The target was a tail fiber assembly protein from Enterobacteriaceae.

Target sequence: MVNIKNFTPGNPKTPEQLELANKHRVLFLFSEDGQEWYEAQKQFAADTIKFSYDSDGVIRSISRDVSALWPVNMSVAEVADTTANREWISAAAGGLMVRTL

Starting antibody Fv, numbered sequentially along each chain: VH: EVKLEESGGGLVQAGGSMKLSCVASGFDVTLYAGNWVRQSPEKGLEWVAEIALEFNNYATHYAESVKGRFSISRDDSRSTVYLQMNNLRAEDTGIYYCTRDLNTINKGVYYWGQGTSVTVSS VL: DIVLTQSPASLAVSPGQRATISCRPSESVKIDLGNLLNWFQQKPGQPPKLLIYAASKLASGVPARFTGSGSGTDFSLNIHPMEEDDIAMYFCQQLYDYPLTFGGGTKLEIK

The predicted pose of the binder on its target:
Amino acid sequence: MVNIKNFTPGNPKTPEQLELANKHRVLFLFSEDGQEWYEAQKQFAADTIKFSYDSDGVIRSISRDVSALWPVNMSVAEVADTTANREWISAAAGGLMVRTL
Amino acid sequence: EVKLEESGGGLVQAGGSMKLSCVASGFDVTLYAGNWVRQSPEKGLEWVAEIALEFNNYATHYAESVKGRFSISRDDSRSTVYLQMNNLRAEDTGIYYCTRDLNTINKGVYYWGQGTSVTVSS
Amino acid sequence: DIVLTQSPASLAVSPGQRATISCRPSESVKIDLGNLLNWFQQKPGQPPKLLIYAASKLASGVPARFTGSGSGTDFSLNIHPMEEDDIAMYFCQQLYDYPLTFGGGTKLEIK
Repeated sequence: MVNIKNFTPGNPKTPEQLELANKHRVLFLFSEDGQEWYEAQKQFAADTIKFSYDSDGVIRSISRDVSALWPVNMSVAEVADTTANREWISAAAGGLMVRTL
Repeated sequence: EVKLEESGGGLVQAGGSMKLSCVASGFDVTLYAGNWVRQSPEKGLEWVAEIALEFNNYATHYAESVKGRFSISRDDSRSTVYLQMNNLRAEDTGIYYCTRDLNTINKGVYYWGQGTSVTVSS
Repeated sequence: DIVLTQSPASLAVSPGQRATISCRPSESVKIDLGNLLNWFQQKPGQPPKLLIYAASKLASGVPARFTGSGSGTDFSLNIHPMEEDDIAMYFCQQLYDYPLTFGGGTKLEIK
């Protein structure tokens, strides 16, 4: 299951990214290990629950569509779409401390 | 709750000046571009100006009709975007909306204020 | 400047029926990652509100009866089923290049 840490805004690094930024106003996020967010989205499975969480482990966004997330100063992870995981995420999204993974 | 609140509008004579302010709350303003959009019965919705983020050196862009007369700025410590309008013309009359948006492809956030009315008389 | 031509200028639709609004940019607003086109709703006496972004993606809190489609230079907003709450002006906006132009609007009424 994918878990990519600490996306932050960053400057374009490739010629393709530079064109998108300069010509079309596109912003980019980069994970702490250097992954670019639009490219990183491809790693996530279609049938999982994706969520963003902050540095305190609090879940801030949840979606089955990873492209609906914009994880500024957040990490992004996925879990299998099971009843147990739906219950866990629902409770954690209520502002409870997240202890897993 | 997200909120944008414009102020500073009113009646002004042609050739005069006016400064609009827009205070934001309920989101991290540092992550959003600031814009002004005006609306009139004759021209509909018209984008006026944009100010980018700190990491883009607060780059600015203006509609041709206002370039050289209007200046957009922001103070993120006050969660505020400003529009300084100089040498006003009758054609600048309208409702001025503050907007904040993410400049991204796959996350749609575009917030609007309630608007402040600007009337330029001859 | 990219000119956005909306049609029709005015449309009356019975509750429960389908409303379709067209937006045609004077040049393509498509990049490899998607179409840089928004749809806004403006109810009488209110500011605009985002309905659709990237031509076809639903904004947060917007009912699923709103759908956006199209690509490049030909876009549509579809409302089905039409409800009384949908009486408004509808605008498209391109974010492809400065100036960030809007369409002229479509007035949607109940028949």

All structures and binding effects described here were computed, and only experiments could confirm them.

## Mutant 1

The paired mutations H:N56->A and L:I31->V left predicted binding about level with the starting design, which remained the reference (H: and L: mark the binder's heavy and light chains; target residues have no prefix). H:N56 had only grazed L27, and alanine made no lasting contact. L:V31 packed against L20 and H24 as isoleucine had, suggesting that either branched side chain could fill this site. Elsewhere, L:K57 gained a salt bridge to D65 and a hydrogen bond to S67, while H:F55 lost its packing with N11.

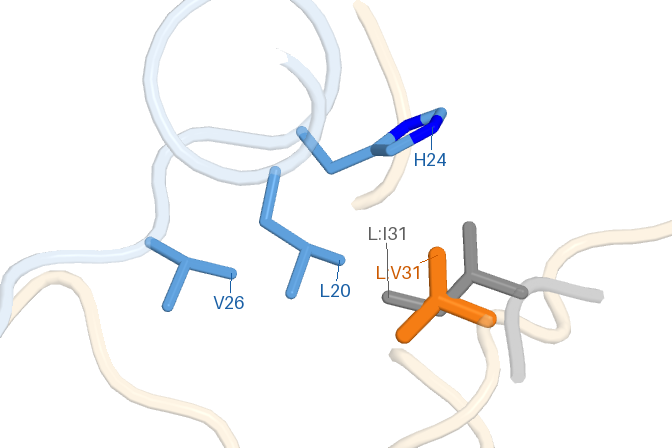
L:I31->V beside target L20, H24 and V26, with the old side chain in gray, the new one in orange and target residues in blue. Dashes in these pictures mark polar contacts in a single prediction; the text counts only contacts that most of the models share.

## Mutant 2

L:K57->L was computed to be unfavorable and was dropped. The CDR-L2 lysine had lightly touched S67, whereas leucine had no persistent partner. So small a contact change explained little, although a charged, flexible side chain may have better suited the polar surface around D65 and S67.

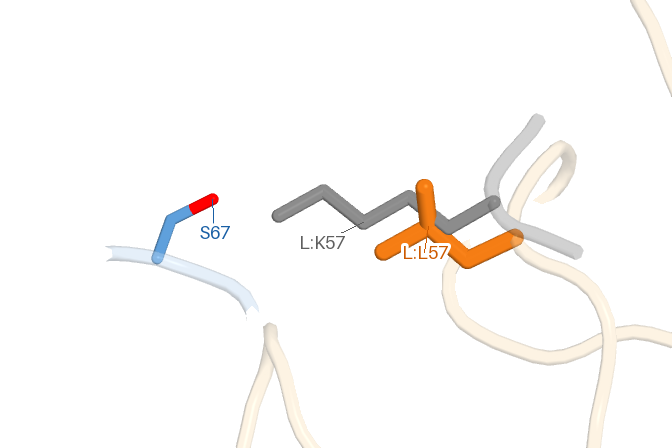
L:K57->L shown with target S67.

## Mutant 3

The L:Y98->D mutant was a poorer predicted binder than the reference. In CDR-L3, tyrosine had both hydrogen bonded to R25 and packed against it, and aspartate replaced these contacts with a salt bridge. R25 was already paired with H:E50 and H:D101, so another carboxylate probably offered less than the aromatic ring it displaced.

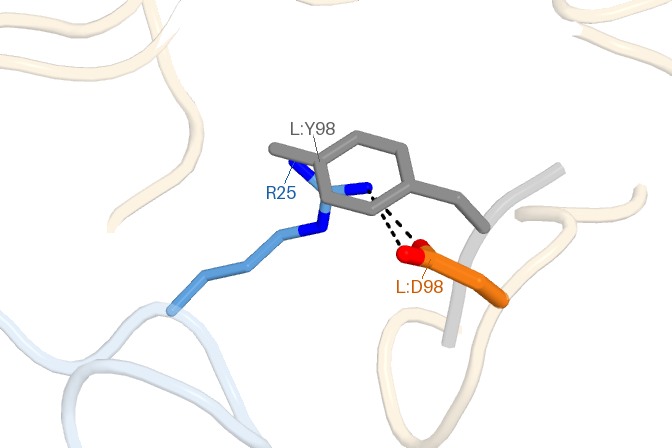
L:Y98->D next to target R25.

## Mutant 4

L:L36->F had no clear effect on the predicted stability of the complex and was not retained. Leucine had just reached H24 from CDR-L1, while the larger phenylalanine lay against both H24 and V26. L:K57 also gained a hydrogen bond to S67, but the added contacts brought no computed advantage.

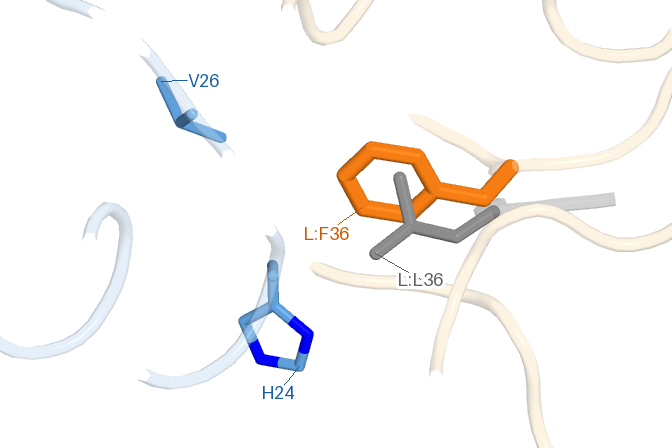
L:L36->F with target H24 and V26.

## Mutant 5

H:L53->V was computed to be roughly neutral, leaving the reference unchanged. Both side chains merely brushed L27, consistent with a peripheral role for this CDR-H2 position. Nearby changes may have offset one another: H:E50 and H:N103 gained contacts with R25, while L:Y98 lost its hydrogen bond to that residue and H:F55 lost packing with N11 and L27.

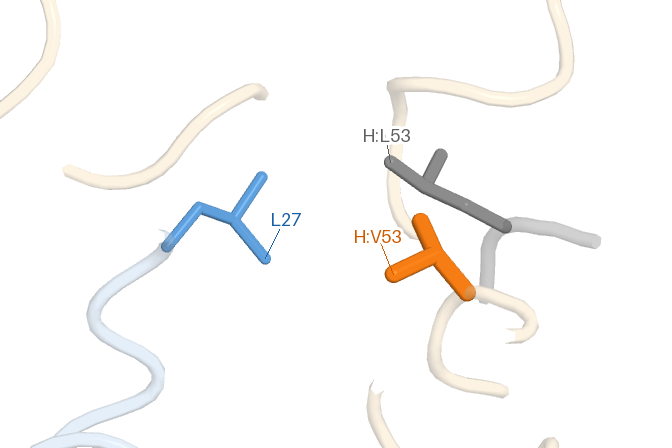
H:L53->V near target L27.

## Mutant 6

H:I105->P was predicted to stabilize the complex, and this mutant became the reference. Isoleucine had packed against Y38, whereas proline made only glancing contact with Y38 and S67. The adjacent H:T104, however, gained a hydrogen bond to Y38. Because proline restricts the backbone, it may have held CDR-H3 in a shape that helped its neighbors engage the target. The improvement came despite the loss of H:F55 packing with N11 and of the L:Y98 hydrogen bond to R25.

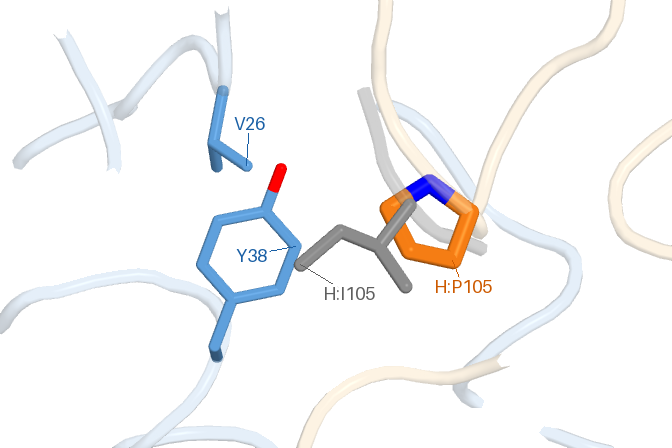
H:I105->P with target V26 and Y38.

## Mutant 7

H:N106->H gave a poorer predicted binder than the new reference. This CDR-H3 asparagine had hydrogen bonded to W37, Q41 and the S67 backbone while resting against Y38, S67 and W70. Histidine kept only the Q41 bond and the packing with Y38 and S67. Its bulkier ring apparently fitted the surrounding polar groups less well than the compact amide, and new packing between H:P105 and Y38 did not compensate.

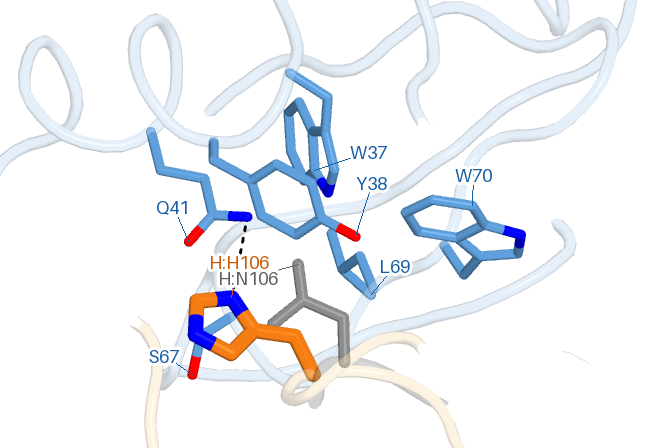
H:N106->H among target W37, Y38, Q41, S67 and W70.

## Mutant 8

Together, L:L95->Q and L:Y96->R were predicted to destabilize the complex severely, and neither was kept. Position L:95 only skimmed H24 and R25 with either side chain. At L:96, arginine preserved the backbone hydrogen bond to H24 but lost the packing that tyrosine had provided there. That loss, perhaps compounded by a positive charge near R25, was a plausible cause, although the effects of the two mutations could not be separated.

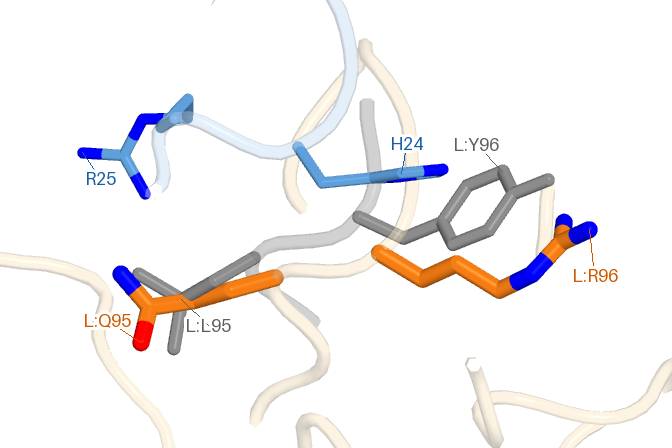
L:L95->Q and L:Y96->R beside target H24 and R25.

## Mutant 9

The computed effect of L:L100->D was unfavorable, so the reference stood. Leucine had packed against R25 from CDR-L3. Aspartate formed a salt bridge with it instead, but the existing bridge from H:D101 disappeared, as did the hydrogen bonds from H:T104 to Y38 and from H:N106 to the S67 backbone. The new carboxylate seemed to compete for an arginine that already had enough acidic partners.

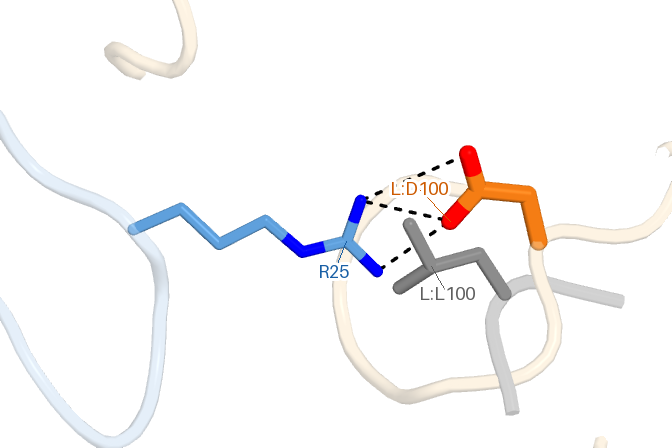
L:L100->D next to target R25.

## Mutant 10

H:P105->R produced a far poorer predicted binder and was discarded. Proline had lightly touched Y38 and S67, while arginine found no stable partner on the target. The neighboring H:N106 lost its hydrogen bonds to Q41 and the S67 backbone. This supported the inference that position H:105 acted through loop shape, which a long, flexible, charged side chain maintained poorly.

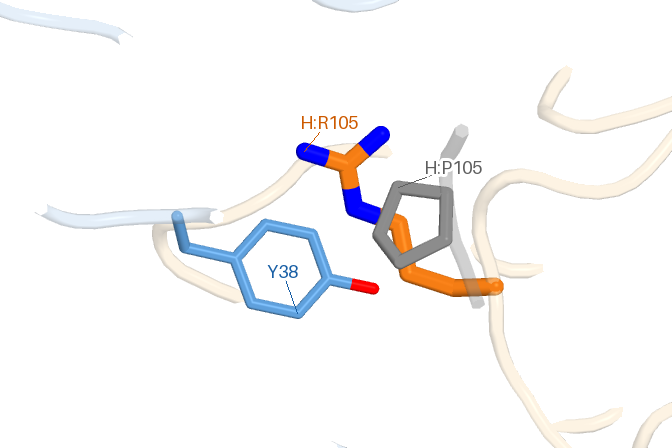
H:P105->R shown with target Y38.

## Mutant 11

L:L33->F was predicted to destabilize the complex and was not carried forward. The CDR-L1 leucine had rested against Y38, and phenylalanine kept that contact while extending to L20 and V26. The broader packing did not account for the outcome.

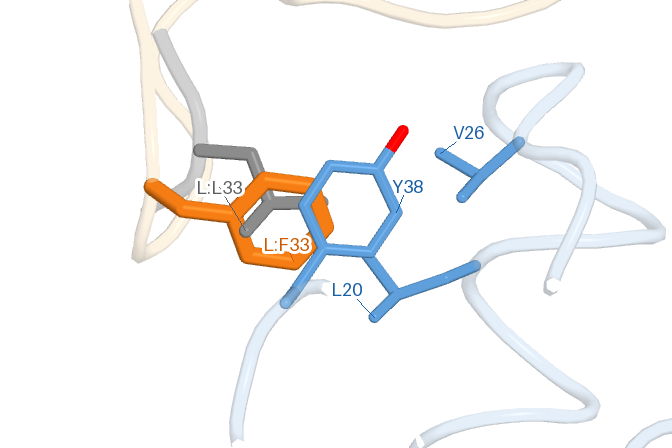
L:L33->F with target L20, V26 and Y38.

## Mutant 12

L:Y96->D was computed to be strongly unfavorable, and tyrosine stayed. Aspartate hydrogen bonded to H24, but the original backbone hydrogen bond and ring packing with that residue were gone. H:N106 also lost its bond to the S67 backbone. Both arginine and aspartate at L:96 had now accompanied large predicted losses, pointing to the missing aromatic contact more than to the sign of the charge.

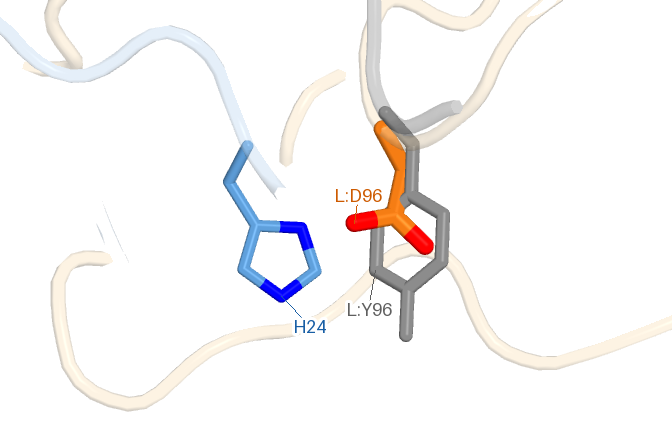
L:Y96->D beside target H24.

## Mutant 13

With H:N103->Y, the design became a better predicted binder and replaced the reference, with H:P105 still in place. Tyrosine preserved the packing against R25 and the backbone-to-backbone hydrogen bond with L27. It gave up asparagine's bond to the H24 backbone but added packing against L27, and L:L33 gained contact with V26. Covering these nonpolar residues probably outweighed the losses, which included the contacts of H:N106 with Y38, Q41 and the S67 backbone.

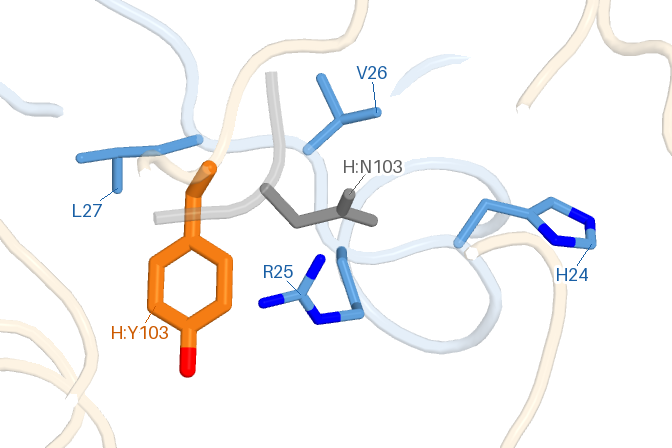
H:N103->Y alongside target H24, R25, V26 and L27.

## Mutant 14

Against this reference, L:D32->I was computed to be unfavorable and was set aside. The CDR-L1 aspartate had made no sustained target contact, whereas isoleucine packed against L20. L:K57 also gained a salt bridge to D65, and L:Y98 a hydrogen bond to R25. These gains left the result unexplained, though aspartate may have better suited the loop's conformation or its exposure to solvent.

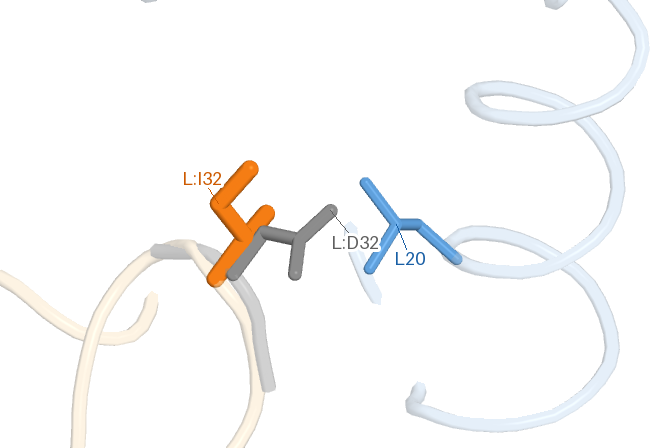
L:D32->I near target L20.

## Mutant 15

L:L100->I was predicted to stabilize the complex and was added to the reference. Isoleucine only grazed R25, where leucine had packed against it, and H:K107 gained a hydrogen bond to the A68 backbone. Unlike aspartate at this position, isoleucine left the H:D101 salt bridge intact. The benefit may have been indirect, since a change in branching near the junction of the heavy and light chains could have adjusted CDR-H3.

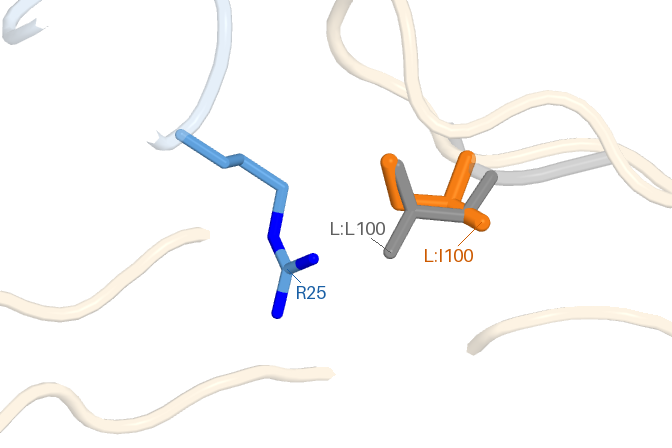
L:L100->I next to target R25.

## Mutant 16

The H:Y103->I mutant was a much poorer predicted binder, so tyrosine was retained. Isoleucine still lay against R25 but lost both the packing and the main-chain hydrogen bond with L27. Asparagine and tyrosine had each supported that bond, suggesting that a side chain branched close to the backbone disturbed the pairing of CDR-H3 with this target loop.

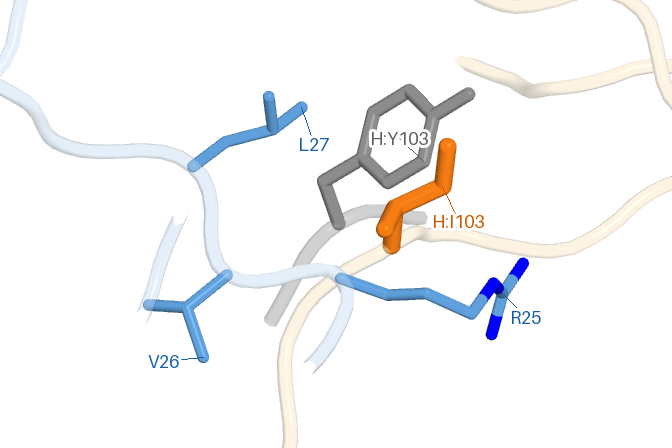
H:Y103->I with target R25, V26 and L27.

## Mutant 17

H:F55->S was predicted to destabilize the complex markedly and was rejected. The CDR-H2 phenylalanine had covered a patch formed by P9, G10, N11 and L27, while serine made only marginal contact with P9, N11 and L27. A small polar side chain presumably could not replace the broad face of the ring, even though H:L53 now packed against L27.

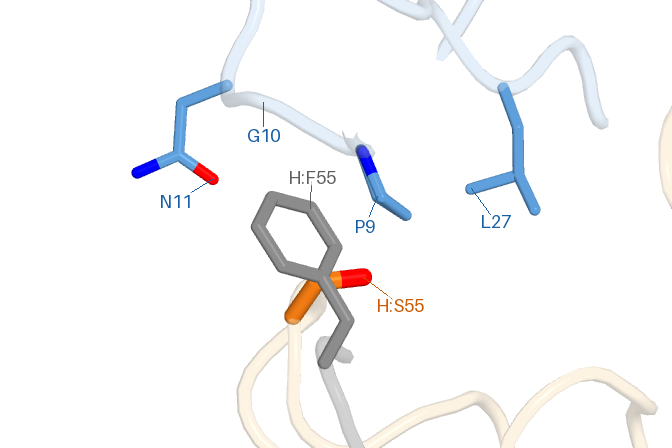
H:F55->S beside target P9, G10, N11 and L27.

## Mutant 18

The combination of H:N106->T and L:D97->T was computed to be favorable, and both mutations were kept. In the reference, H:N106 had simply packed against S67. Threonine maintained that contact and restored the hydrogen bond to the S67 backbone, although H:K107 lost its bond to A68. Position L:97 lightly touched K23 before and after. The short hydroxyl-bearing side chain at H:106 may have suited the S67 backbone, but neither mutation was tested alone, so the gain could not be assigned to either.

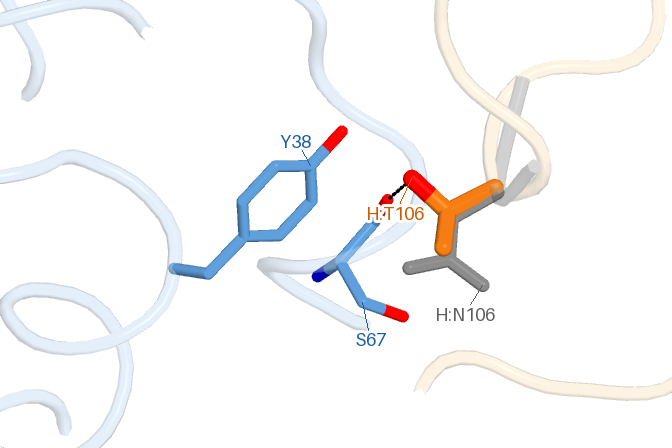
H:N106->T with target Y38 and S67.

## Final design and target preferences

Mutant 18 was the best design overall. It carried H:N103->Y, H:I105->P, H:N106->T, L:D97->T and L:L100->I, and was a far better predicted binder than the starting Fv, with a confidently modelled interface.

Final sequence: VH: EVKLEESGGGLVQAGGSMKLSCVASGFDVTLYAGNWVRQSPEKGLEWVAEIALEFNNYATHYAESVKGRFSISRDDSRSTVYLQMNNLRAEDTGIYYCTRDLYTPTKGVYYWGQGTSVTVSS VL: DIVLTQSPASLAVSPGQRATISCRPSESVKIDLGNLLNWFQQKPGQPPKLLIYAASKLASGVPARFTGSGSGTDFSLNIHPMEEDDIAMYFCQQLYTYPITFGGGTKLEIK

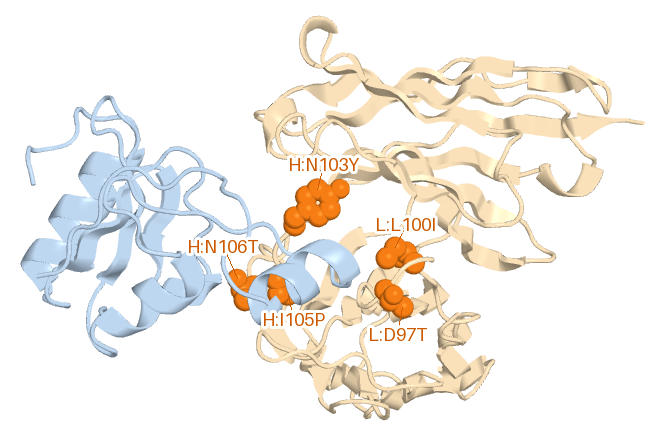
The final complex, with the target in pale blue, the binder in pale orange and side chains that differ from the start as orange spheres.

The predictions favored a binder that surrounded the target loop from H24 to L27 with aromatic side chains. L:Y96 lay against H24, L:Y98 against R25, H:Y103 against R25 and L27, and H:F55 across P9, G10, N11 and L27. Backbone hydrogen bonds from L:Y96 to H24 and from H:Y103 to L27 accompanied this packing, while the acidic H:E50 and H:D101 balanced the charge of R25.

On the surface around Y38, S67 and W70, the preferred design had proline at H:105 flanked by small polar residues, with H:T104 bonding to Y38 and H:T106 to the S67 backbone. H:L102, H:T104 and H:K107 packed against W70, and H:L31 against V72, although these positions were never varied. Medium-sized aliphatic side chains suited L:31, L:33 and L:100.

The predictions argued against replacing the interface aromatics with small, charged or beta-branched residues, adding more acids around R25, or placing arginine at H:105 or histidine at H:106. They also gave no support to extra hydrophobic surface in CDR-L1 and CDR-L2, which was neutral at L:36 and unfavorable at L:32, L:33 and L:57.